Designing a minibinder against a Knr4/Smi1-like domain-containing protein

A methionine on a target loop marked one end of the binding site on this Knr4/Smi1-like domain-containing protein. Acidic residues lay nearby, and a leucine-rich helix ran along the other end. The starting binder had 63 residues and three helices. All structures and outcomes here were computed, and none was measured.

Target sequence: MEQTKQQIERFLKKIAQKFPTTEAPTTMTDIHLRVSQFSGDLMAFNDEGEEITRCVVEEWIENNDNNFNENITALLRAEALNLKDVIDGLGIMKPYSLVLEDEEGENIAELYVADDDTIIAGDELLPGLEEDLDEFLKKLLP

Starting binder: MLQKIKDLGVEYFSKRQGVTTVQVEVFSMKMAKKIMKKMGLTNEQAIALKNILEDHLLDFVNQ

Predicted complex (target, then binder):
Amino acid sequence: MEQTKQQIERFLKKIAQKFPTTEAPTTMTDIHLRVSQFSGDLMAFNDEGEEITRCVVEEWIENNDNNFNENITALLRAEALNLKDVIDGLGIMKPYSLVLEDEEGENIAELYVADDDTIIAGDELLPGLEEDLDEFLKKLLP
Amino acid sequence: MLQKIKDLGVEYFSKRQGVTTVQVEVFSMKMAKKIMKKMGLTNEQAIALKNILEDHLLDFVNQ
Repeated sequence: MEQTKQQIERFLKKIAQKFPTTEAPTTMTDIHLRVSQFSGDLMAFNDEGEEITRCVVEEWIENNDNNFNENITALLRAEALNLKDVIDGLGIMKPYSLVLEDEEGENIAELYVADDDTIIAGDELLPGLEEDLDEFLKKLLP
Repeated sequence: MLQKIKDLGVEYFSKRQGVTTVQVEVFSMKMAKKIMKKMGLTNEQAIALKNILEDHLLDFVNQ
């Protein structure tokens, strides 16, 4: 567990290195985390699907826990809060989200929302928003 | 197109109670990002869209 926390914290700091702090950020993206229950990979992607960085979390290699997604959601939310100053300092236009996805890219959970006025972590701020936005886009763009 | 996006945003929030400023900001940003990706907007265009949508929706929810 402590080794897993350190691996995750190093991973989050590597993301921050790719988005250096700036006073007036203009980069517009969320940060999408994907996890492999087989390889133990923890990966980060931008909205374009480009890989930002990755690491291996040894505890997750061939992890067959039936509650894996729920356990890693809680763990990643806790680690995002532990490193809130690092995450809040990314050179990304706020608000932006740290989002957990499965191996296929399907949304699992919102992990953290970085916002100028308040710090929001934990539960879903707008439940079902991703699906609703996809429906809106179908109506806008035939 | 912009009026259609505004109208969809109003429809989305018209069904909700106790809407916060953060909820409007997050919605507006996520919508702008998706439209930027689908339509190939520049960052400047996407930022303008986000700001216009955010201001419009904040005015609506504060009524």

Each round made two substitutions in the parent, the best design so far, which changed only when a variant outranked it. Residues written like M28 belong to the target unless marked as the binder's.

Round 1 changed Q to F at position 23 and K to Y at position 30, in the second helix. The glutamine had hydrogen-bonded to the L125 backbone, and the lysine had formed a salt bridge with D30. For this variant, predicted binding strength shrank. The tyrosine hydrogen-bonded to D30 and S97, but the backbone bond and salt bridge were gone, and ring packing apparently could not replace them.

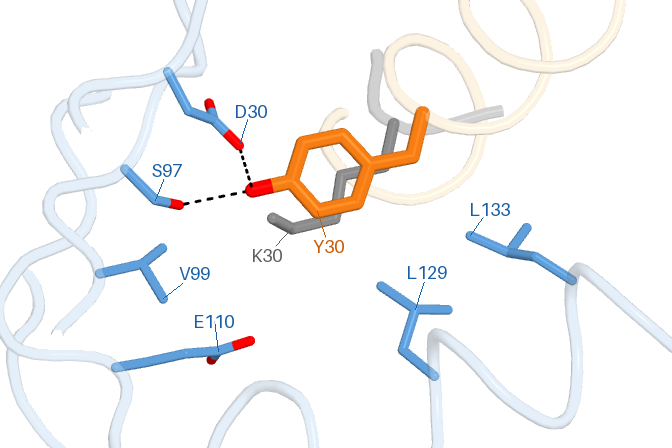
K to Y at position 30 near D30, S97 and L129, with the old side chain gray, the new one orange and target residues blue. In every panel, a dashed line is a polar contact in that particular model; some don't hold up in repeat predictions, and the text doesn't count them.

Round 2 changed I to E at position 5 and L to V at position 8, in the first helix. The isoleucine had grazed L140, and the leucine had rested on F136. Predicted engagement of the target waned sharply, with no reliable pose. Adding charge and removing bulk probably suited this hydrophobic patch poorly.

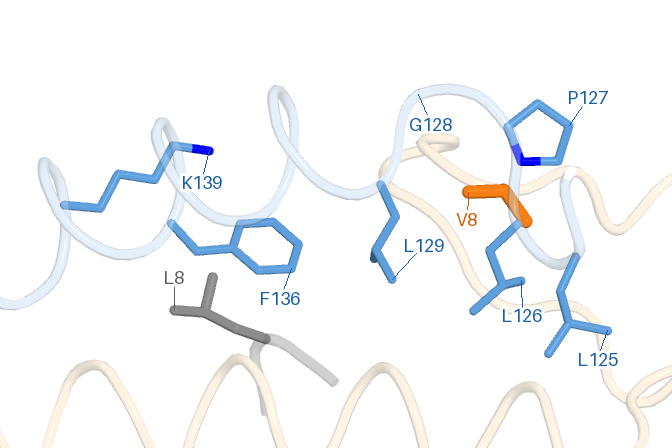
L to V at position 8, overlaid on the parent's pose near L129 and F136.

Round 3 changed M to R at position 1, which had touched L140, and A to L at position 46, which had faced M28 from the third helix. The binder showed a large predicted loss in affinity, and its placement became uncertain. Arginine may have suited L140 poorly, or leucine may have crowded M28.

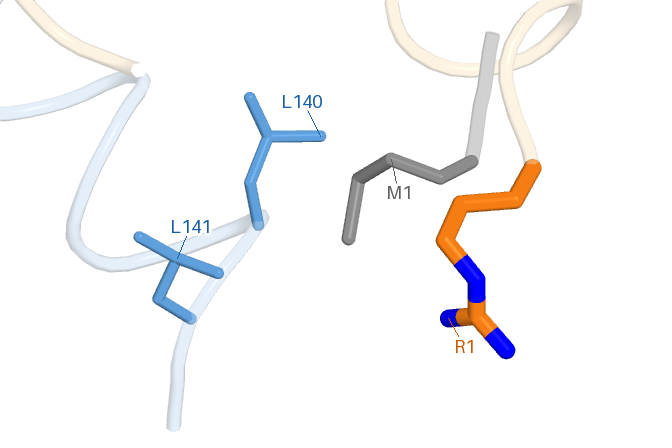
M to R at position 1, overlaid on the parent's pose near L140 and L141.

Round 4 examined M to W at position 31 and K to Y at position 33. The methionine had lain against L133 and F136, while the lysine had touched M28 and T29 and paired with D30. Modelled binding was greatly diminished, leaving no dependable pose. Tryptophan may have been too large, and tyrosine could not form a salt bridge.

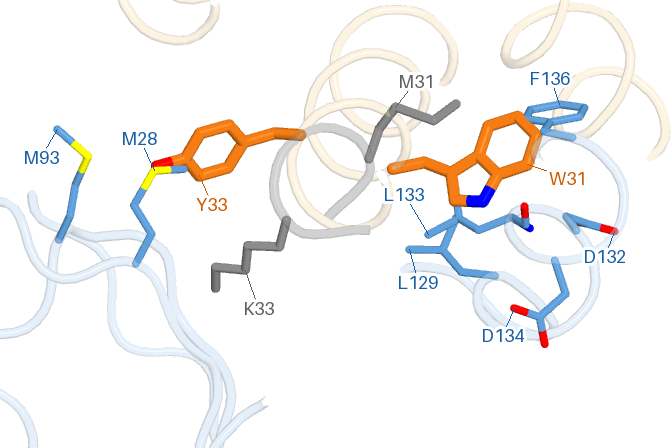
M to W at position 31 and K to Y at position 33, overlaid on the parent's pose near M28, L133 and F136.

Round 5 changed F to M at position 27, which had contacted L129, and A to S at position 32, which had no lasting target contact. Predicted binding strength held about level, so the parent stayed. Methionine reached L126 and L129, suggesting that a flexible hydrophobic chain could stand in for the ring.

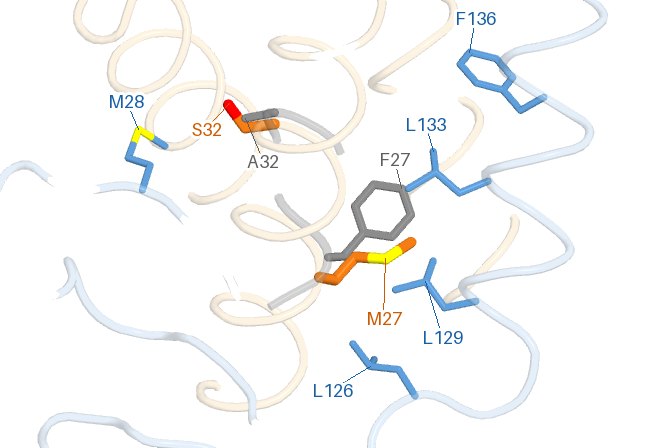
F to M at position 27 and A to S at position 32, with L126, L129 and M28.

Round 6 changed K to M at position 33, beside M28, T29 and D30, and K to Q at position 38, beside L141. Predicted engagement persisted essentially unchanged. The new side chains kept the packing contacts but not the D30 salt bridge, which seemed dispensable at position 33 in this parent.

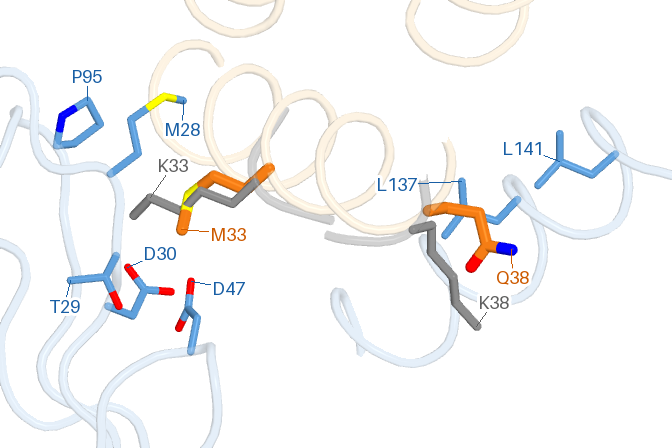
K to M at position 33 and K to Q at position 38, with M28, D30 and L141.

Round 7 changed M to W at position 29 and N to L at position 43. The methionine had nestled among M28, M93 and P95, and the asparagine had brushed T26 and M28. Predicted affinity fell far below the parent's, and no trustworthy pose emerged. A rigid indole may not have fitted among these loops, though the leucine could share the blame.

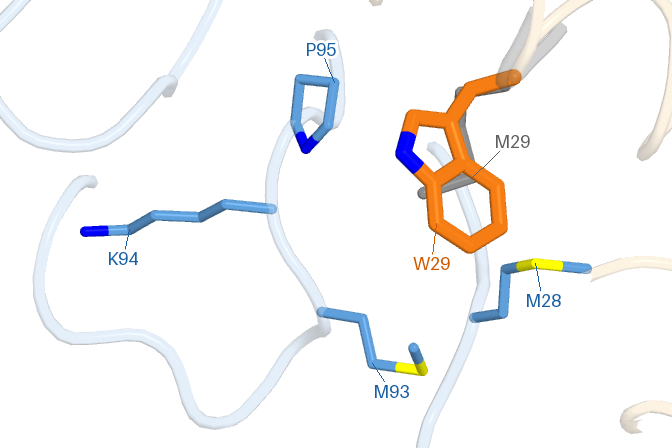
M to W at position 29, with M28, M93 and P95.

Round 8 examined E to D at position 25, which had sat near the like-charged D115, and M to A at position 39, which had touched L141. Modelled binding was enhanced, and this variant became the parent. The aspartate settled against P95 and D115, still like-charged, while the alanine hardly reached L141. The binder's K33 gained a salt bridge with D47 and its K50 met M93, so a small shift in seating may explain the gain.

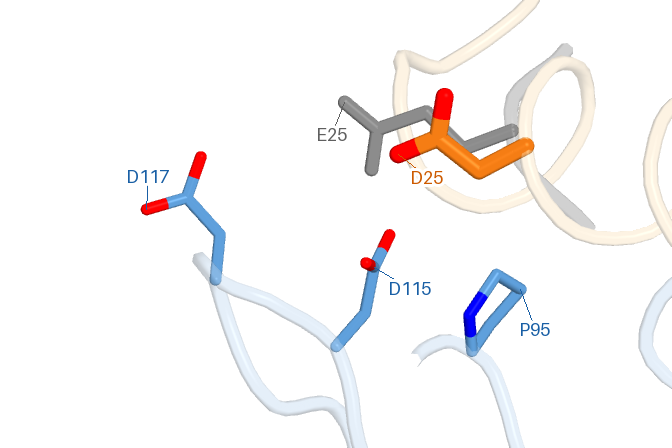
E to D at position 25, with P95, D115 and D117.

Round 9 changed V to Y at position 26, which had touched P95 and L125, and K to Y at position 33, which had paired with D30 and D47. Predicted binding strength shrank. The tyrosines hydrogen-bonded to D30 and E48, respectively, but losing the salt bridges at position 33 may have cost more.

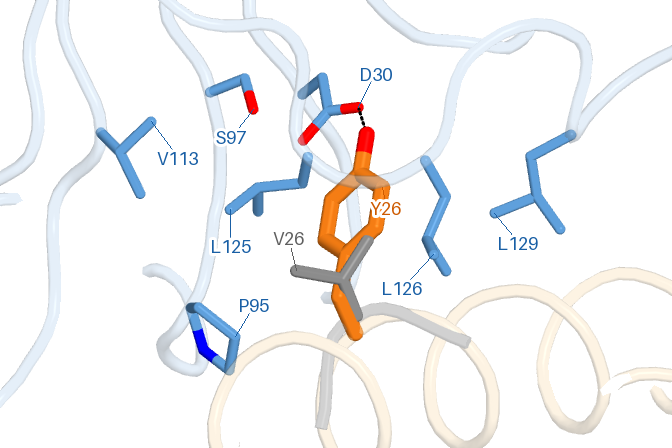
V to Y at position 26, with D30, P95, L125 and L129.

Round 10 changed M to R at position 29, among M28, M93 and P95, and M to F at position 31, against L133 and F136. Predicted engagement waned steeply. The arginine left M93 but paired with D30 and bonded to the P95 backbone, while the phenylalanine added L140. These plausible contacts did not explain the loss.

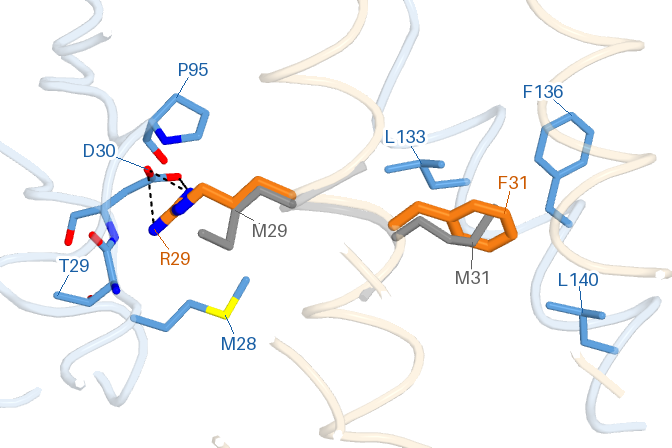
M to R at position 29 and M to F at position 31, with D30, P95, F136 and L140.

Round 11 changed M to F at position 1, then touching L140 and L141, and I to V at position 5, touching L140. The binder showed a predicted loss in affinity. Both new residues kept the same partners, so the cause was unclear.

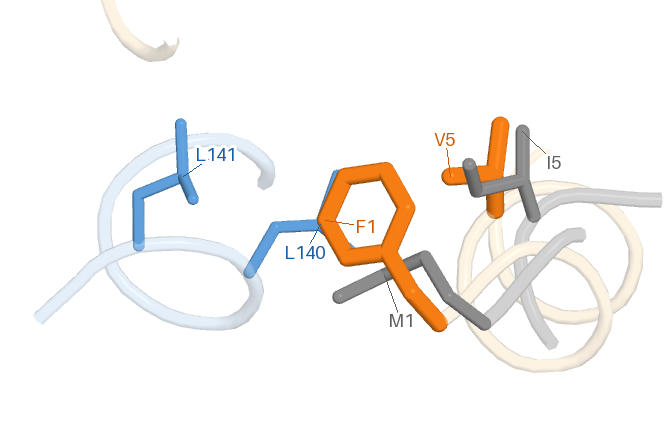
M to F at position 1 and I to V at position 5, with L140 and L141.

Round 12 examined K to L at position 30, which had bridged D30 and E130, and K to Q at position 33, which had bridged D30 and D47. Modelled binding was severely diminished, with no credible pose. Removing both positive charges probably left this acidic patch without partners.

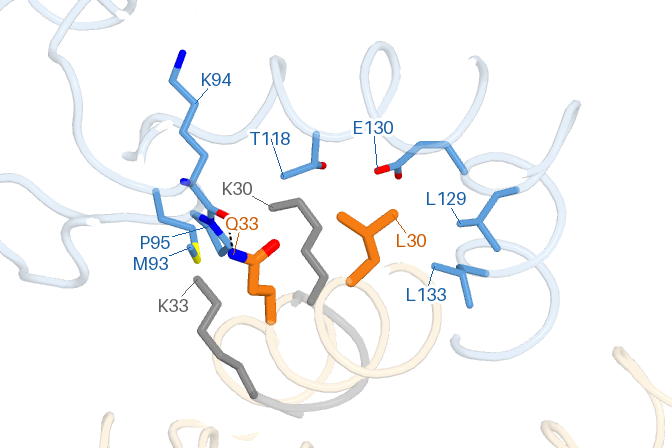
K to L at position 30 and K to Q at position 33, with P95, L129 and E130.

Round 13 changed V to Y at position 26, beside P95 and L125, and M to F at position 31, beside L133 and F136. Predicted binding strength grew, and both were carried forward. The tyrosine hydrogen-bonded to E110 and spread over V113, L125, L126 and L129, while the phenylalanine extended to L140. The rings probably covered the hydrophobic surface more fully. Each had appeared in a losing pair, so accompanying substitutions evidently mattered.

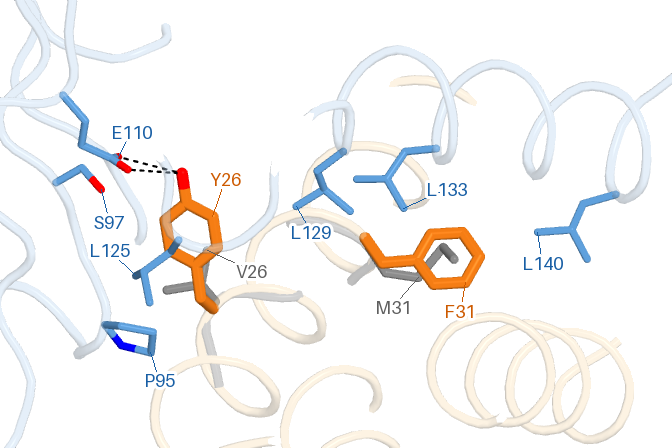
V to Y at position 26 and M to F at position 31, with E110, L125, L133 and L140.

Round 14 changed F to Q at position 27 and F to A at position 31. Together these rings had covered L129, L133, F136 and L140. Predicted engagement waned drastically, and the pose could not be trusted. A polar amide and a methyl group presumably left the target helix's nonpolar face poorly covered.

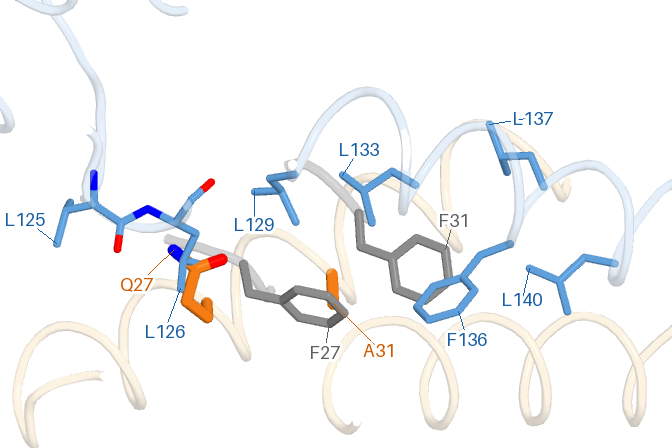
F to Q at position 27 and F to A at position 31, overlaid on the parent's pose near L129, L133 and F136.

Round 15 changed L to F at position 8, against F136 and L140, and K to M at position 34, which had paired with E130 and D134. Predicted affinity stayed on a par with the parent, which was retained. The phenylalanine met L133 and F136, and the methionine lay along L133, D134 and L137. Extra packing may have offset the lost salt bridges.

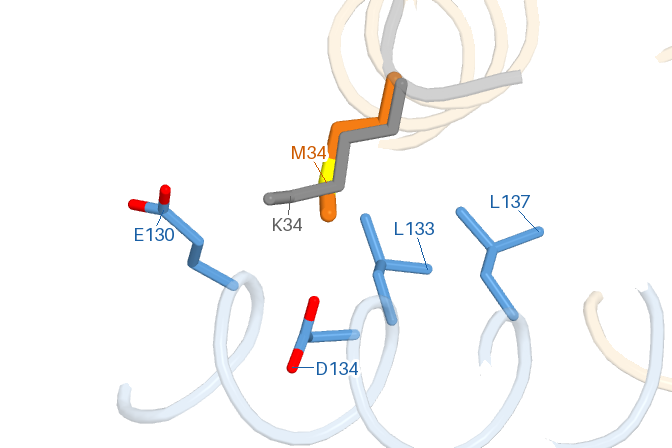
K to M at position 34, with E130, L133, D134 and L137.

Round 16 examined A to Q at position 46, facing M28, and E to Q at position 54, which had no regular target contact. Modelled binding was greatly diminished. Position 46 still touched M28, and the contacts offered no clear explanation, although tight space there would also fit round 3.

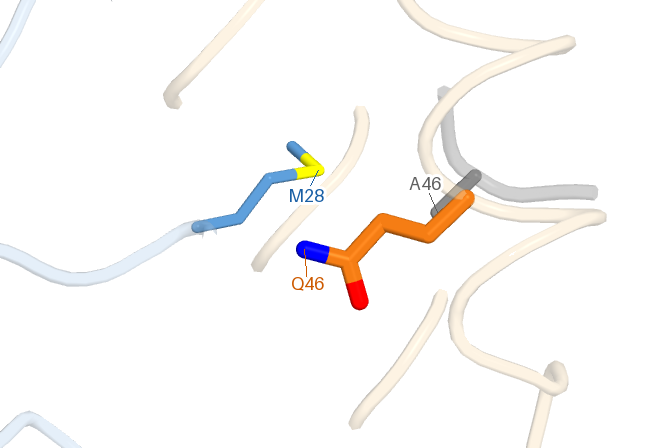
A to Q at position 46, with M28.

Round 17 changed D to M at position 25, near P95 and D115, and A to L at position 46, against M28. Predicted binding strength shrank sharply, without a convincing pose. Every enlargement of position 46 had accompanied a large loss, pointing to crowding, though none was tested alone.

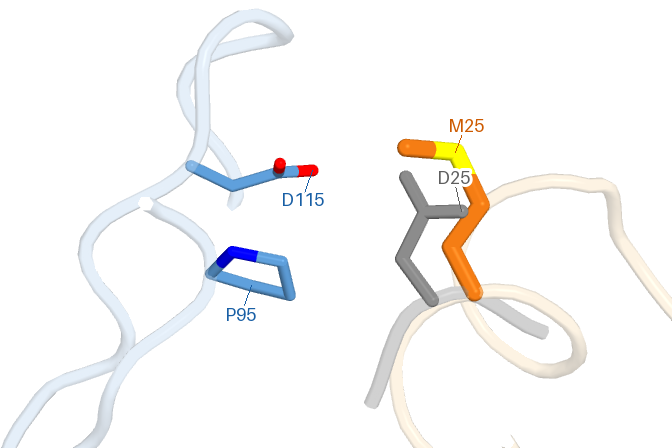
D to M at position 25, with P95 and D115.

Round 18 changed D to K at position 25, near P95 and D115, and M to R at position 29, among M28, M93 and P95. Predicted engagement intensified, and the variant became the parent. The lysine kept P95 and removed the like-charge pairing with D115. The arginine paired with D30 and bonded to the P95 backbone, while the binder's Y26 switched from E110 to D30. Better charge matching probably helped, but the arginine had made similar contacts in round 10, so its value seemed to depend on its neighbors.

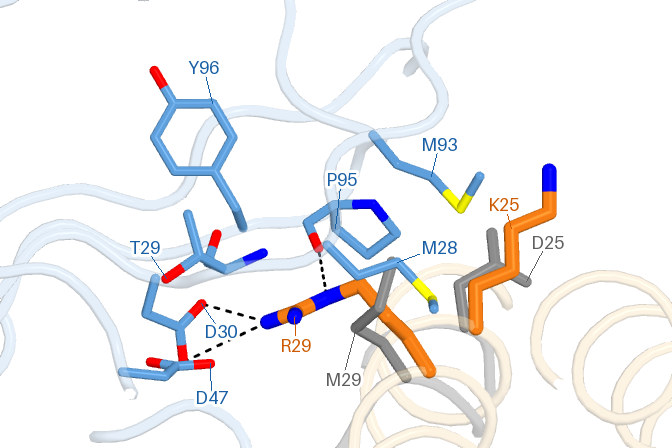
D to K at position 25 and M to R at position 29, with M28, D30 and P95.

Round 19 changed K to Y at position 33 and D to T at position 55. The lysine had bonded to the M28 backbone and paired with D47 and E48, whereas the aspartate had no stable target contact. The binder showed a predicted loss in affinity. The tyrosine kept M28 packing and hydrogen-bonded to E48, likely a poor trade for the backbone bond and salt bridges.

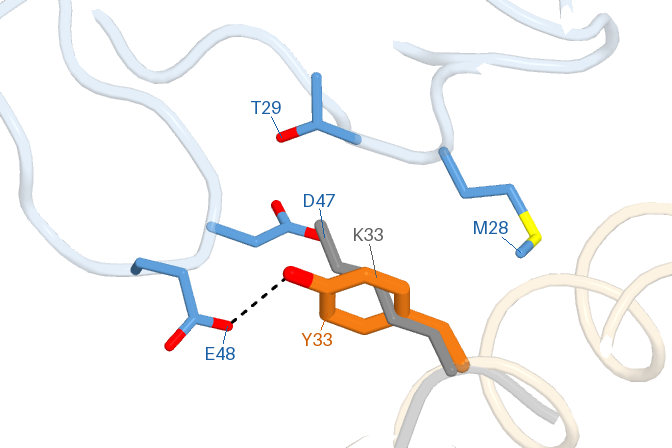
K to Y at position 33, with M28, D47 and E48.

The best design came from round 18, with a confidently modelled interface and predicted binding far stronger than the start's. It carried E to K at position 25, V to Y at position 26, M to R at position 29, M to F at position 31 and M to A at position 39.

Final binder: MLQKIKDLGVEYFSKRQGVTTVQVKYFSRKFAKKIMKKAGLTNEQAIALKNILEDHLLDFVNQ

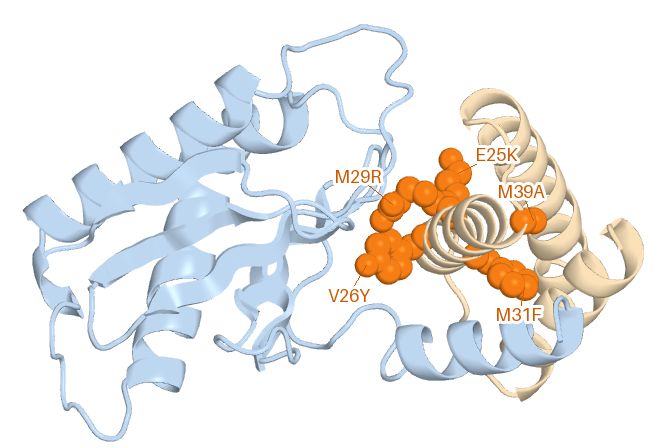
The final complex, with the target pale blue, the binder pale orange and side chains that differ from the start as orange spheres.

Overall, the predictions favored a second helix combining hydrophobic bulk with positive charge. Binder positions 27 and 31, supported by 8 and 12, needed sizeable hydrophobic side chains against L129, L133, F136 and L140. Tyrosine suited position 26 between P95 and L125, and the best design kept glutamine at 23 for the L125 backbone. Basic residues at 29, 30 and 33 matched D30, D47, E48 and E130, with lysine at 25 replacing an acid near D115. Positions 34 and 38 tolerated neutral residues.

The predictions disfavored anything larger than alanine at position 46, tryptophan at 29 or 31, tyrosine at 33, neutralizing 30 and 33 together, and smaller or charged residues at the hydrophobic contacts of positions 1, 5 and 8. Because substitutions came in pairs, each of these preferences remained an inference.